A minibinder against a DUF1876 domain-containing protein

The target was a DUF1876 domain-containing protein from Mycobacteriaceae, possibly a single domain of the full protein. Its designed partner was a 75-residue minibinder.

Target sequence: MSAAGYAVPLPPGADPKHADAWEVVNGVPVRLVWSHPLLPAGAGVDVRVVCTQAGDGHVLTEEPPEVYWDDEAGHSPAVARQVAKALIEAADLADQWASRQLRLVQGGA

Starting binder sequence: MKIEDLSNPGTAYVEVNGKILKFKNKTLRDIKKQLFIPYPPKVYVEDDIVILEGKQNVGGKLKDLKAKIVRWEPA

Structure prediction before any mutation:
């Protein structure tokens, strides 16, 4: 699937550098899409949202958005509070991405 | 095996750093989400083996990673 064949906008908050290549599932093009980090680079923890987007722009319900974070080390209480805030924000973004299937154009016939 | 076969669920046996990881009832997207966060890997076939090459974030450092799907069983 070439980029010239699909001008599919990314969901708001997605990082265009981290959209995956299209693959085809039962005739439907799909790709992984990752958000920008929800914590600044110096925080030492990477919190992101991921979803699977179909070629018509909707976010798959079969592979719903997920929150991913680095959890391999202990953290100071200050960093822990930043992570907790970022996780809540990531959950909100994942919910917004899940609802995007309801925002695609209706009635374009 | 073909890359498109892994787009549907199955069991993948993935060689990484000399070890075999088992991804039960998973897709290529699931393997990418576990091993190549958030950097999309290059995916290609060599000698009938699907290979993923990219970066893995390990404790805040990016490390090169090559994963070989040495066996795949459809669901």
């Amino acid at each position: 699937m070439s980029a010239a064949g699909y001008a599919v906008p990314l969901p708001p908050g997605a990082d265009p550098k981290h959209a995956d290549a299209w693959e085809v599932v039962n005739g439907v093009p799909v790709r992984l899409v990752w958000s920008h980090p929800l914590l600044p680079a110096g925080a030492g923890v990477d919190v992101r949202v991921v979803c699977t987007q179909a070629g018509d722009g909707h976010v798959l319900t079969e592979e719903p958005p997920e929150v991913y974070w680095d959890d391999e080390a202990g953290h100071s209480p200050a960093v822990a509070r930043q992570v907790a805030k970022a996780l809540i924000e990531a959950a909100d973004l994942a919910d917004q991405w899940a609802s995007r299937q309801l925002r695609l154009v209706q009635g374009g016939a | 095996m073909k890359i498109e076969d892994l787009s549907n669920p199955g069991t993948a046996y993935v060689e990484v750093n000399g070890k075999i990881l088992k991804f039960k009832n998973k897709t290529l997207r699931d393997i990418k989400k576990q091993l190549f966060i958030p950097y999309p890997p290059k995916v290609y076939v060599e000698d009938d083996i699907v290979i993923l090459e990219g970066k893995q974030n390990v404790g805040g450092k990016l490390k090169d990673l090559k994963a070989k799907i040495v066996r795949w069983e459809p669901a």

The site on the target was a surface of strands and loops. Its strands carried a nonpolar and aromatic patch of V30, L32, W34, V50 and Y68. Nearby lay H18, R48 and many acidic residues, including D20, E23, D46, E63, E66, D70 and E72.

The starting binder presented R29, K32 and K33 from its second helix, each combining a salt bridge with contact to that patch. The following loop, I37 to P40, lay across the target's W34 and H18, while the binder's S7 hydrogen-bonded to target E23. All structures and changes in binding described here were predicted by computation, and none was seen in an experiment.

Step 1. K32Y/P38A made a poorer predicted binder than the starting design. Tyrosine still lay against target L32 but could not replace the lysine's salt bridge to target D20. In the loop, alanine retained the proline's contacts and added a backbone hydrogen bond to target H18. The lost charge pair was a plausible cause, although the substitutions were not separated.

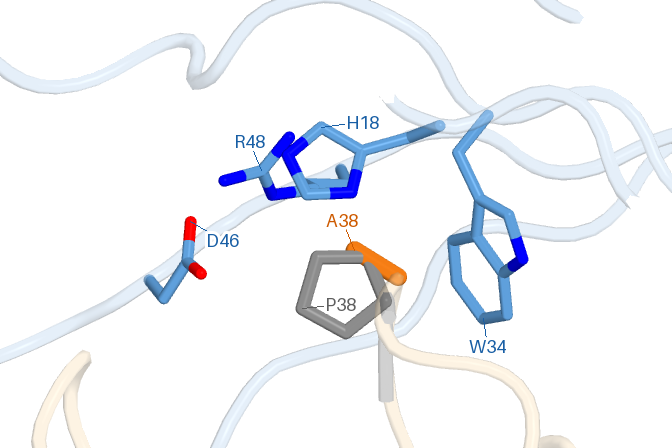
P38A near target H18, W34 and R48, with the old side chain gray, the new one orange and target residues blue. These views use one predicted model apiece and draw its polar contacts as dashes; the description keeps to bonds found in a majority of the models.

Step 2. With L28F/R29K/I37R, the starting design became a far poorer predicted binder. Position 28 remained peripheral, and R37 met target W34 and Y68 as isoleucine had. The shorter K29 preserved salt bridges to target E23 and E63 but no longer nestled against E23 or V30, suggesting that charge alone might not suffice there.

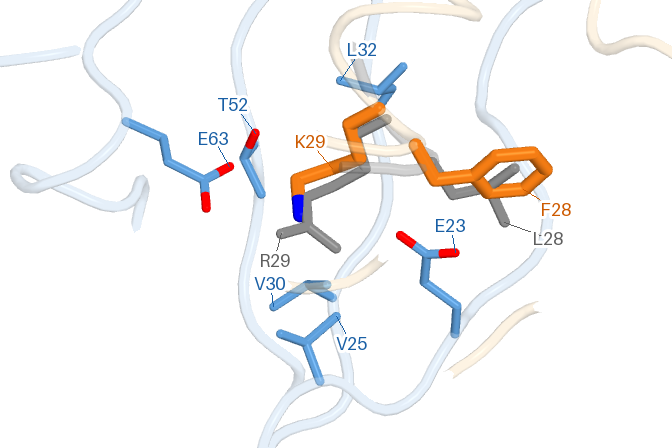
R29K and L28F with target E23, V30, L32 and E63.

Step 3. I37F/V58K gave a better predicted binder, which became the running best. On the binder's fifth strand, valine had made no lasting contact, whereas K58 formed a salt bridge with target E72. F37 only grazed target W34, but its neighbor F36 settled against target W34, Y68 and W69. Either the charge pair or the aromatic rearrangement could have helped.

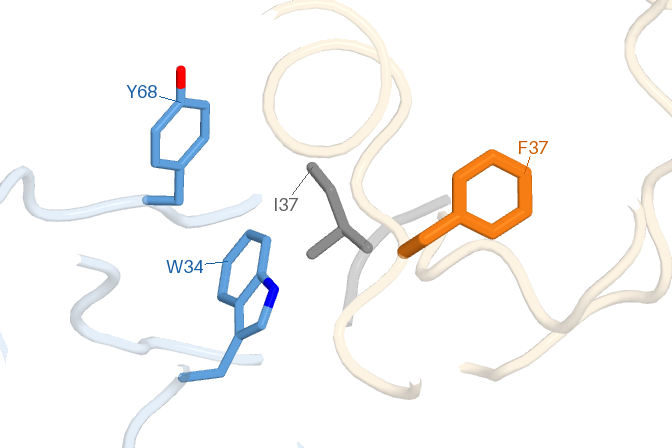
I37F beside target W34 and Y68.

Step 4. K33Q/F36V/P38L produced a far poorer predicted binder, which could not be placed reliably on the target. In the running best, K33 had crossed target L32, W34, V50 and Y68 and paired with E66, while F36 and P38 had both rested on target W34. Charge, aromatic surface and loop rigidity changed together, so no single loss could be blamed.

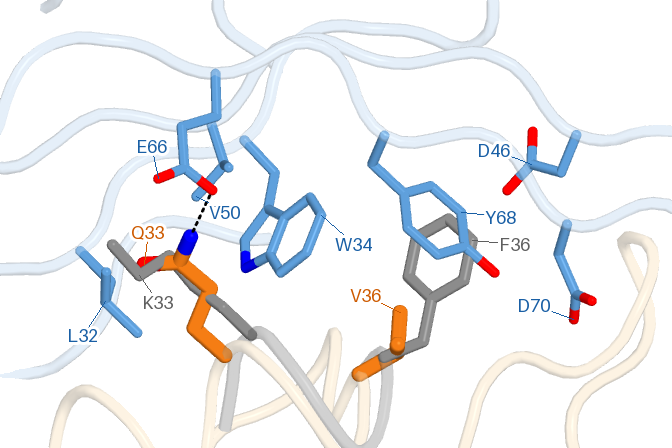
K33Q and F36V with target L32, W34, E66 and Y68.

Step 5. The N8Q/R29F/K32H variant was a much poorer predicted binder, with no dependable model of the complex. The binder's N8 had been marginal, but R29 and K32 had paired with target E23, E63 and D20. Phenylalanine is neutral and histidine mostly so, which probably left these acids without partners.

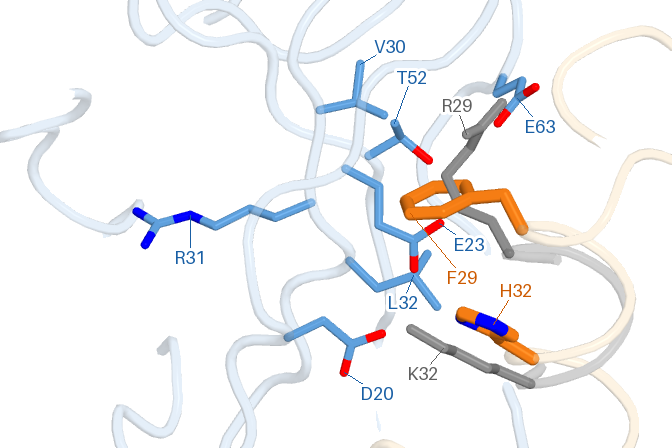
R29F and K32H with target D20, E23, L32 and E63.

Step 6. K32M alone yielded a far poorer predicted binder. Methionine resembles lysine in shape and kept the contact with target L32, but the salt bridge to target D20 disappeared. Elsewhere the binder lost the S7 hydrogen bond and some R29 and F36 packing, while F37 gained contacts. Position 32 appeared to need its charge as well as its hydrocarbon chain.

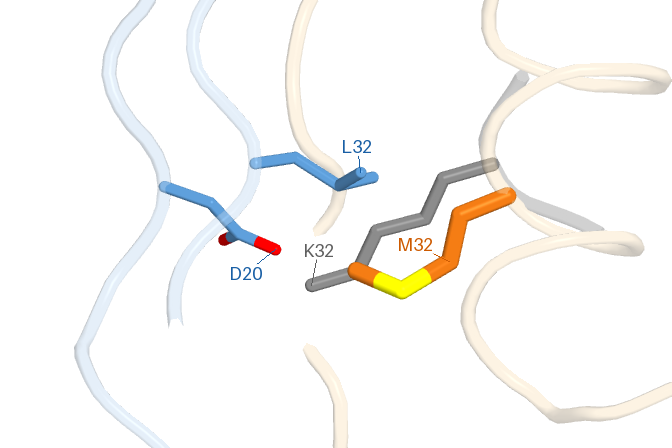
K32M beside target D20 and L32.

Step 7. K33A/F37D led to a far poorer predicted binder whose position on the target was uncertain. Alanine removed both the long chain and the amine with which K33 had engaged the target's nonpolar patch and E66. Aspartate also brought negative charge toward an acidic surface, so either substitution could have been costly.

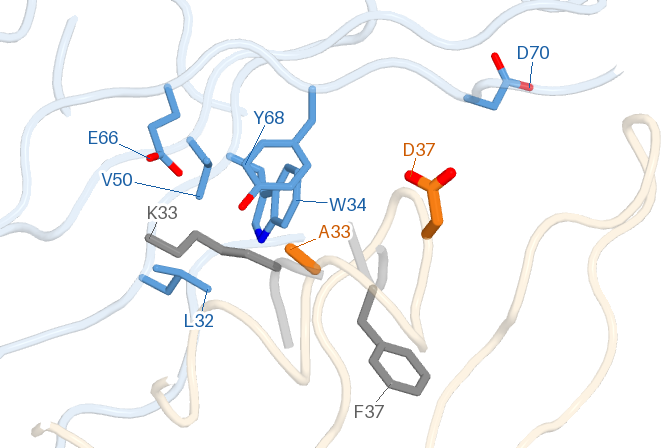
K33A and F37D with target W34, E66, Y68 and D70.

Step 8. F36V, in the second helix, made a poorer predicted binder. The phenyl ring had reached target W34, Y68 and W69, whereas valine reached only W34. Reduced coverage of the aromatic patch was a likely reason, and valine's poor fit to helices may have added to it.

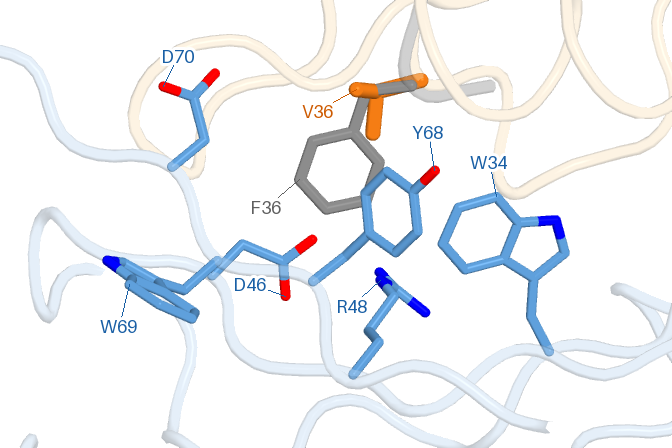
F36V beside target W34, Y68 and W69.

Step 9. P38G/Y39S/G59N gave a comparable predicted binder and was not carried forward. G38 kept the backbone hydrogen bond to target H18, but the side-chain contacts of binder positions 36, 38 and 39 vanished. N59 merely brushed the target around D70 and E72. New packing by the binder's K32 and F37 may have offset the losses.

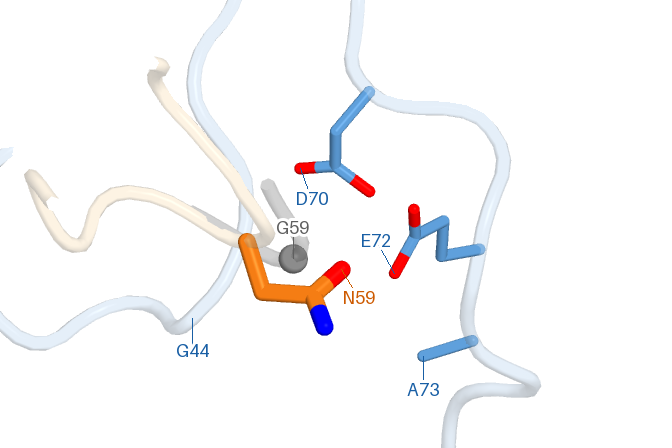
G59N near target G44, D70, E72 and A73.

Step 10. G59N by itself produced a better predicted binder and joined the running best. Where glycine had scarcely met the target, this loop residue now hydrogen-bonded through its backbone to target D70 and through its side chain to the backbone of target E72. These bonds probably secured that edge of the interface. The binder's N8 also gained a hydrogen bond to target N26, although F36 withdrew from target W34 and Y68.

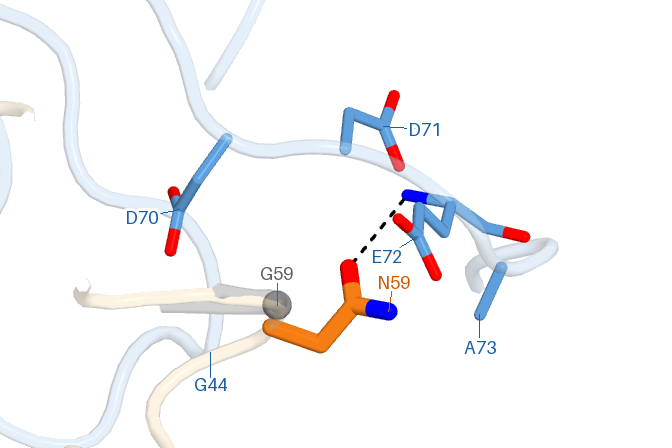
G59N with target D70, D71, E72 and A73.

Step 11. R29F/F37M/P40V resulted in a far poorer predicted binder. F37 by now lay against target W34, D46, R48, Y68, W69 and D70, and methionine matched those contacts. V40 lost touch with target H18. F29 sat on target V30, L32 and T52 without the arginine's salt bridges, and the binder's D30 came close to target E63 and E66. Repulsion may thus have replaced attraction.

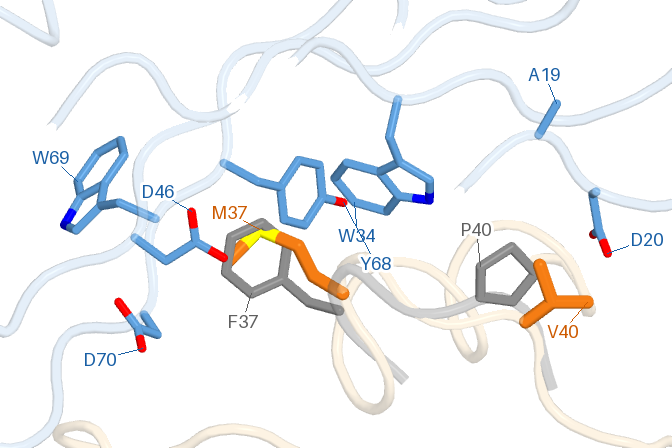
F37M and P40V with target D20, W34, Y68 and W69.

Step 12. On its own, R29K made a far poorer predicted binder. Lysine kept the salt bridge to target E63 but gave up target E23. Arginine's longer reach and broad, flat guanidinium group probably fitted these acids better. That reading also suited step 2, where lysine held both salt bridges yet lost its close packing with E23.

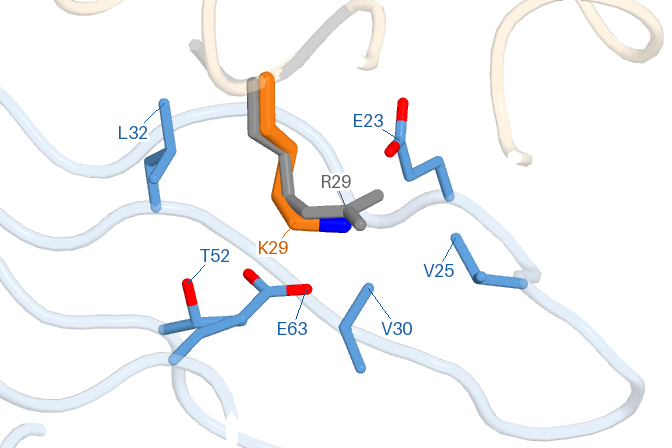
R29K with target E23, L32, T52 and E63.

Step 13. The P38A/K42E/N57S variant was a better predicted binder and became the running best. A38 preserved the backbone hydrogen bond to target H18 and the contacts with target W34 and R48. Position 57 switched its hydrogen bond from target D46 to D70, while position 42 stayed off the interface. The binder's Y39 gained a hydrogen bond to target R48, and N59 paired backbone to backbone with target D70. This polar network may have explained the gain, but no substitution could be credited alone.

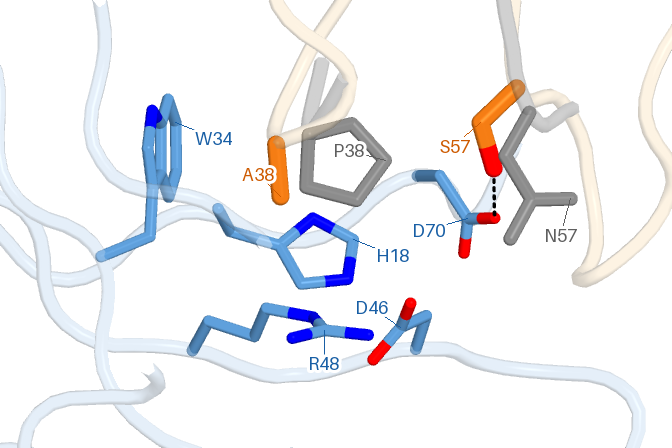
P38A and N57S with target H18, D46, R48 and D70.

Step 14. F37G/A38P left the design neither a better nor a poorer predicted binder, and the running best stood. Glycine surrendered nearly all of the ring's contacts, while proline kept the backbone bond to target H18 and also reached target Y68. The contacts did not readily explain why removing so large a side chain cost so little.

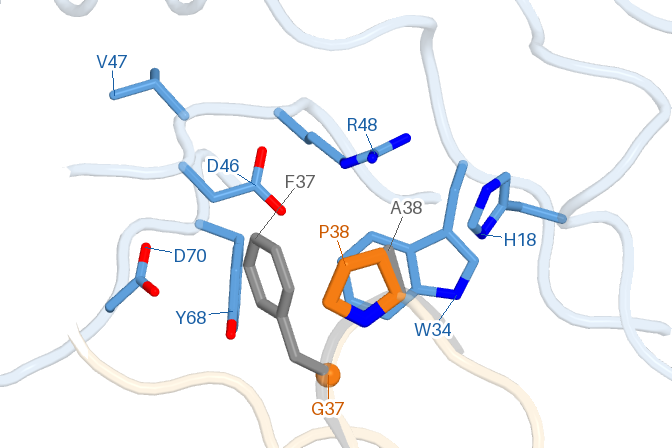
A38P and F37G with target H18, W34, R48 and Y68.

Step 15. N59F gave a poorer predicted binder. The ring rested on target D71 and E72, and a backbone hydrogen bond to target D70 survived. However, the pairing with D70's own backbone and the bond to E72's backbone were lost, as was the salt bridge from the binder's K58. This acidic target loop seemed to prefer a small hydrogen-bonding partner to nonpolar bulk.

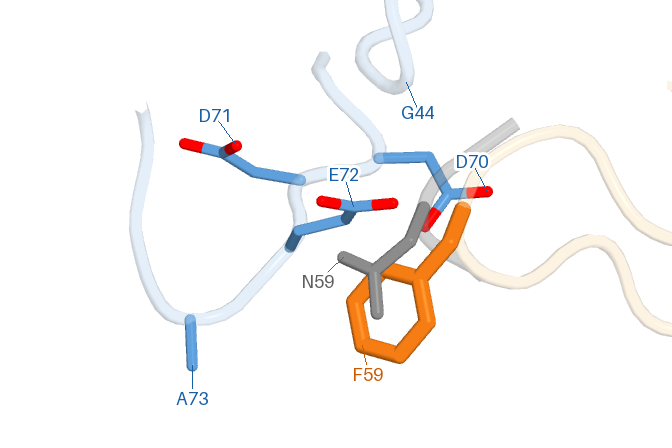
N59F beside target D70, D71 and E72.

Step 16. With S57A/K58V, the design was a similar predicted binder, and neither substitution was kept. Alanine dropped the hydrogen bond to target D70, and valine touched target E72 without a salt bridge. The binder's Y39 also lost its bond to target R48. These interactions appeared dispensable here, perhaps because water competes well for exposed polar groups.

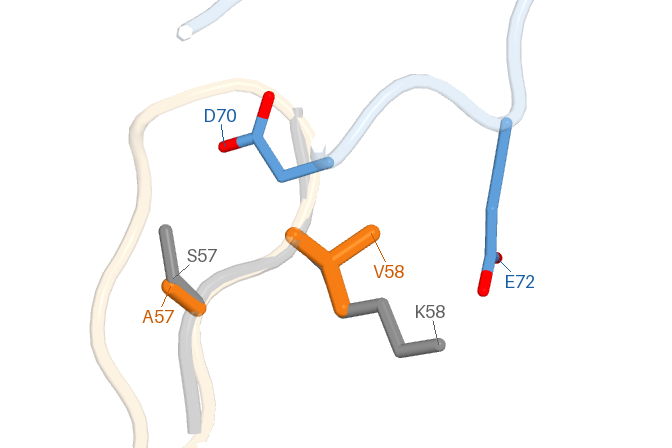
K58V and S57A beside target D70 and E72.

Step 17. K32R/K33Q/N59V yielded a far poorer predicted binder, for which no trustworthy bound arrangement emerged. Arginine conserved the charge at position 32, but glutamine could not form a salt bridge with target E66, and valine lacked the amide that had bonded to target E72. As in steps 4 and 7, the loss of K33 was suspect but not isolated.

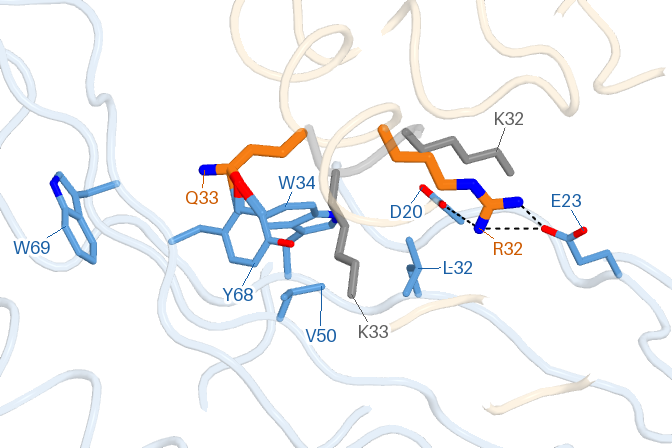
K33Q and K32R with target D20, L32, W34 and Y68.

Step 18. N8W/F37T made a much poorer predicted binder that could not be positioned with confidence. A bulky indole replaced the amide that had bonded to target N26, and a small branched residue replaced the ring near target W34 and Y68. Since glycine had been tolerated at position 37, crowding by tryptophan was plausible, though threonine could also have distorted the loop.

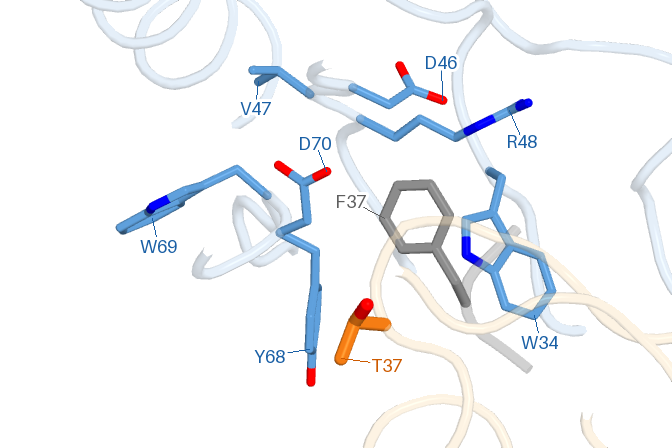
F37T with target W34, D46, R48 and Y68.

Step 19. N8S/F37N produced a predicted binder about level with the running best and was not retained. S8 lost the hydrogen bond to target N26, and N37 only skimmed the target's aromatic patch. Compensation may have come from new contacts, including a salt bridge from K32 to target E23 and a hydrogen bond from N59 to the backbone of target A73.

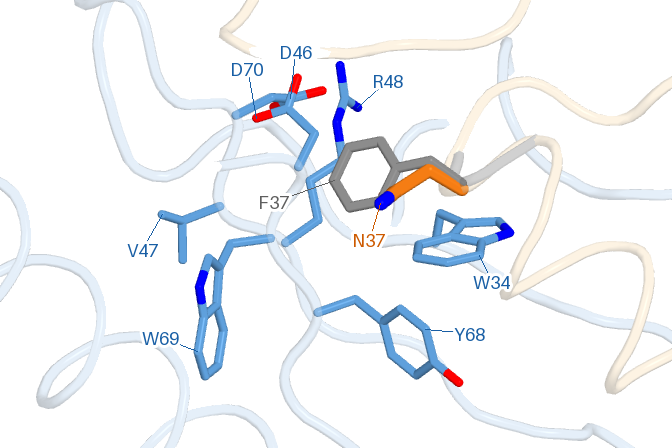
F37N with target W34, Y68, W69 and D70.

The best design overall came from step 13 and carried I37F/P38A/K42E/N57S/V58K/G59N. It was a far better predicted binder than the starting design, and its interface was modelled with confidence.

Final binder sequence: MKIEDLSNPGTAYVEVNGKILKFKNKTLRDIKKQLFFAYPPEVYVEDDIVILEGKQSKNGKLKDLKAKIVRWEPA

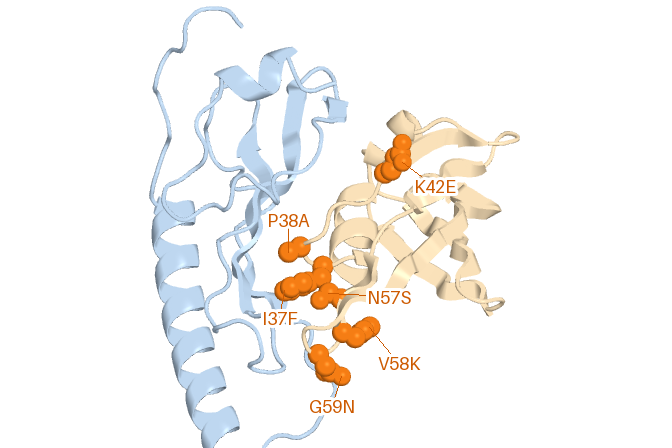
The final complex, with the target pale blue, the binder pale orange and side chains that differ from the start as orange spheres.

Above all, the predictions favored long, positively charged side chains on the binder's second helix, able to lie across the target's nonpolar patch and pair with its acids. Position 29 called for arginine, facing target E23 and E63, and position 32 for lysine, facing target D20. Lysine at 33, reaching target E66, also appeared important, although it was only replaced alongside other residues. At position 59, asparagine bonded to the target's D70 to E72 loop was preferred to both glycine and phenylalanine.

The binder's loop at 37 to 40 covered target W34 and H18 with more latitude. Alanine, proline and glycine at 38 all supported the backbone bond to H18, and some combinations tolerated losing the ring at 37 or the polar groups at 57 and 58. The predictions disfavored neutralizing the helix's basic residues, exchanging R29 for lysine, and shrinking F36 while it covered the aromatic patch. On weaker evidence, they also argued against an acid at binder position 37 or a bulky residue at position 8.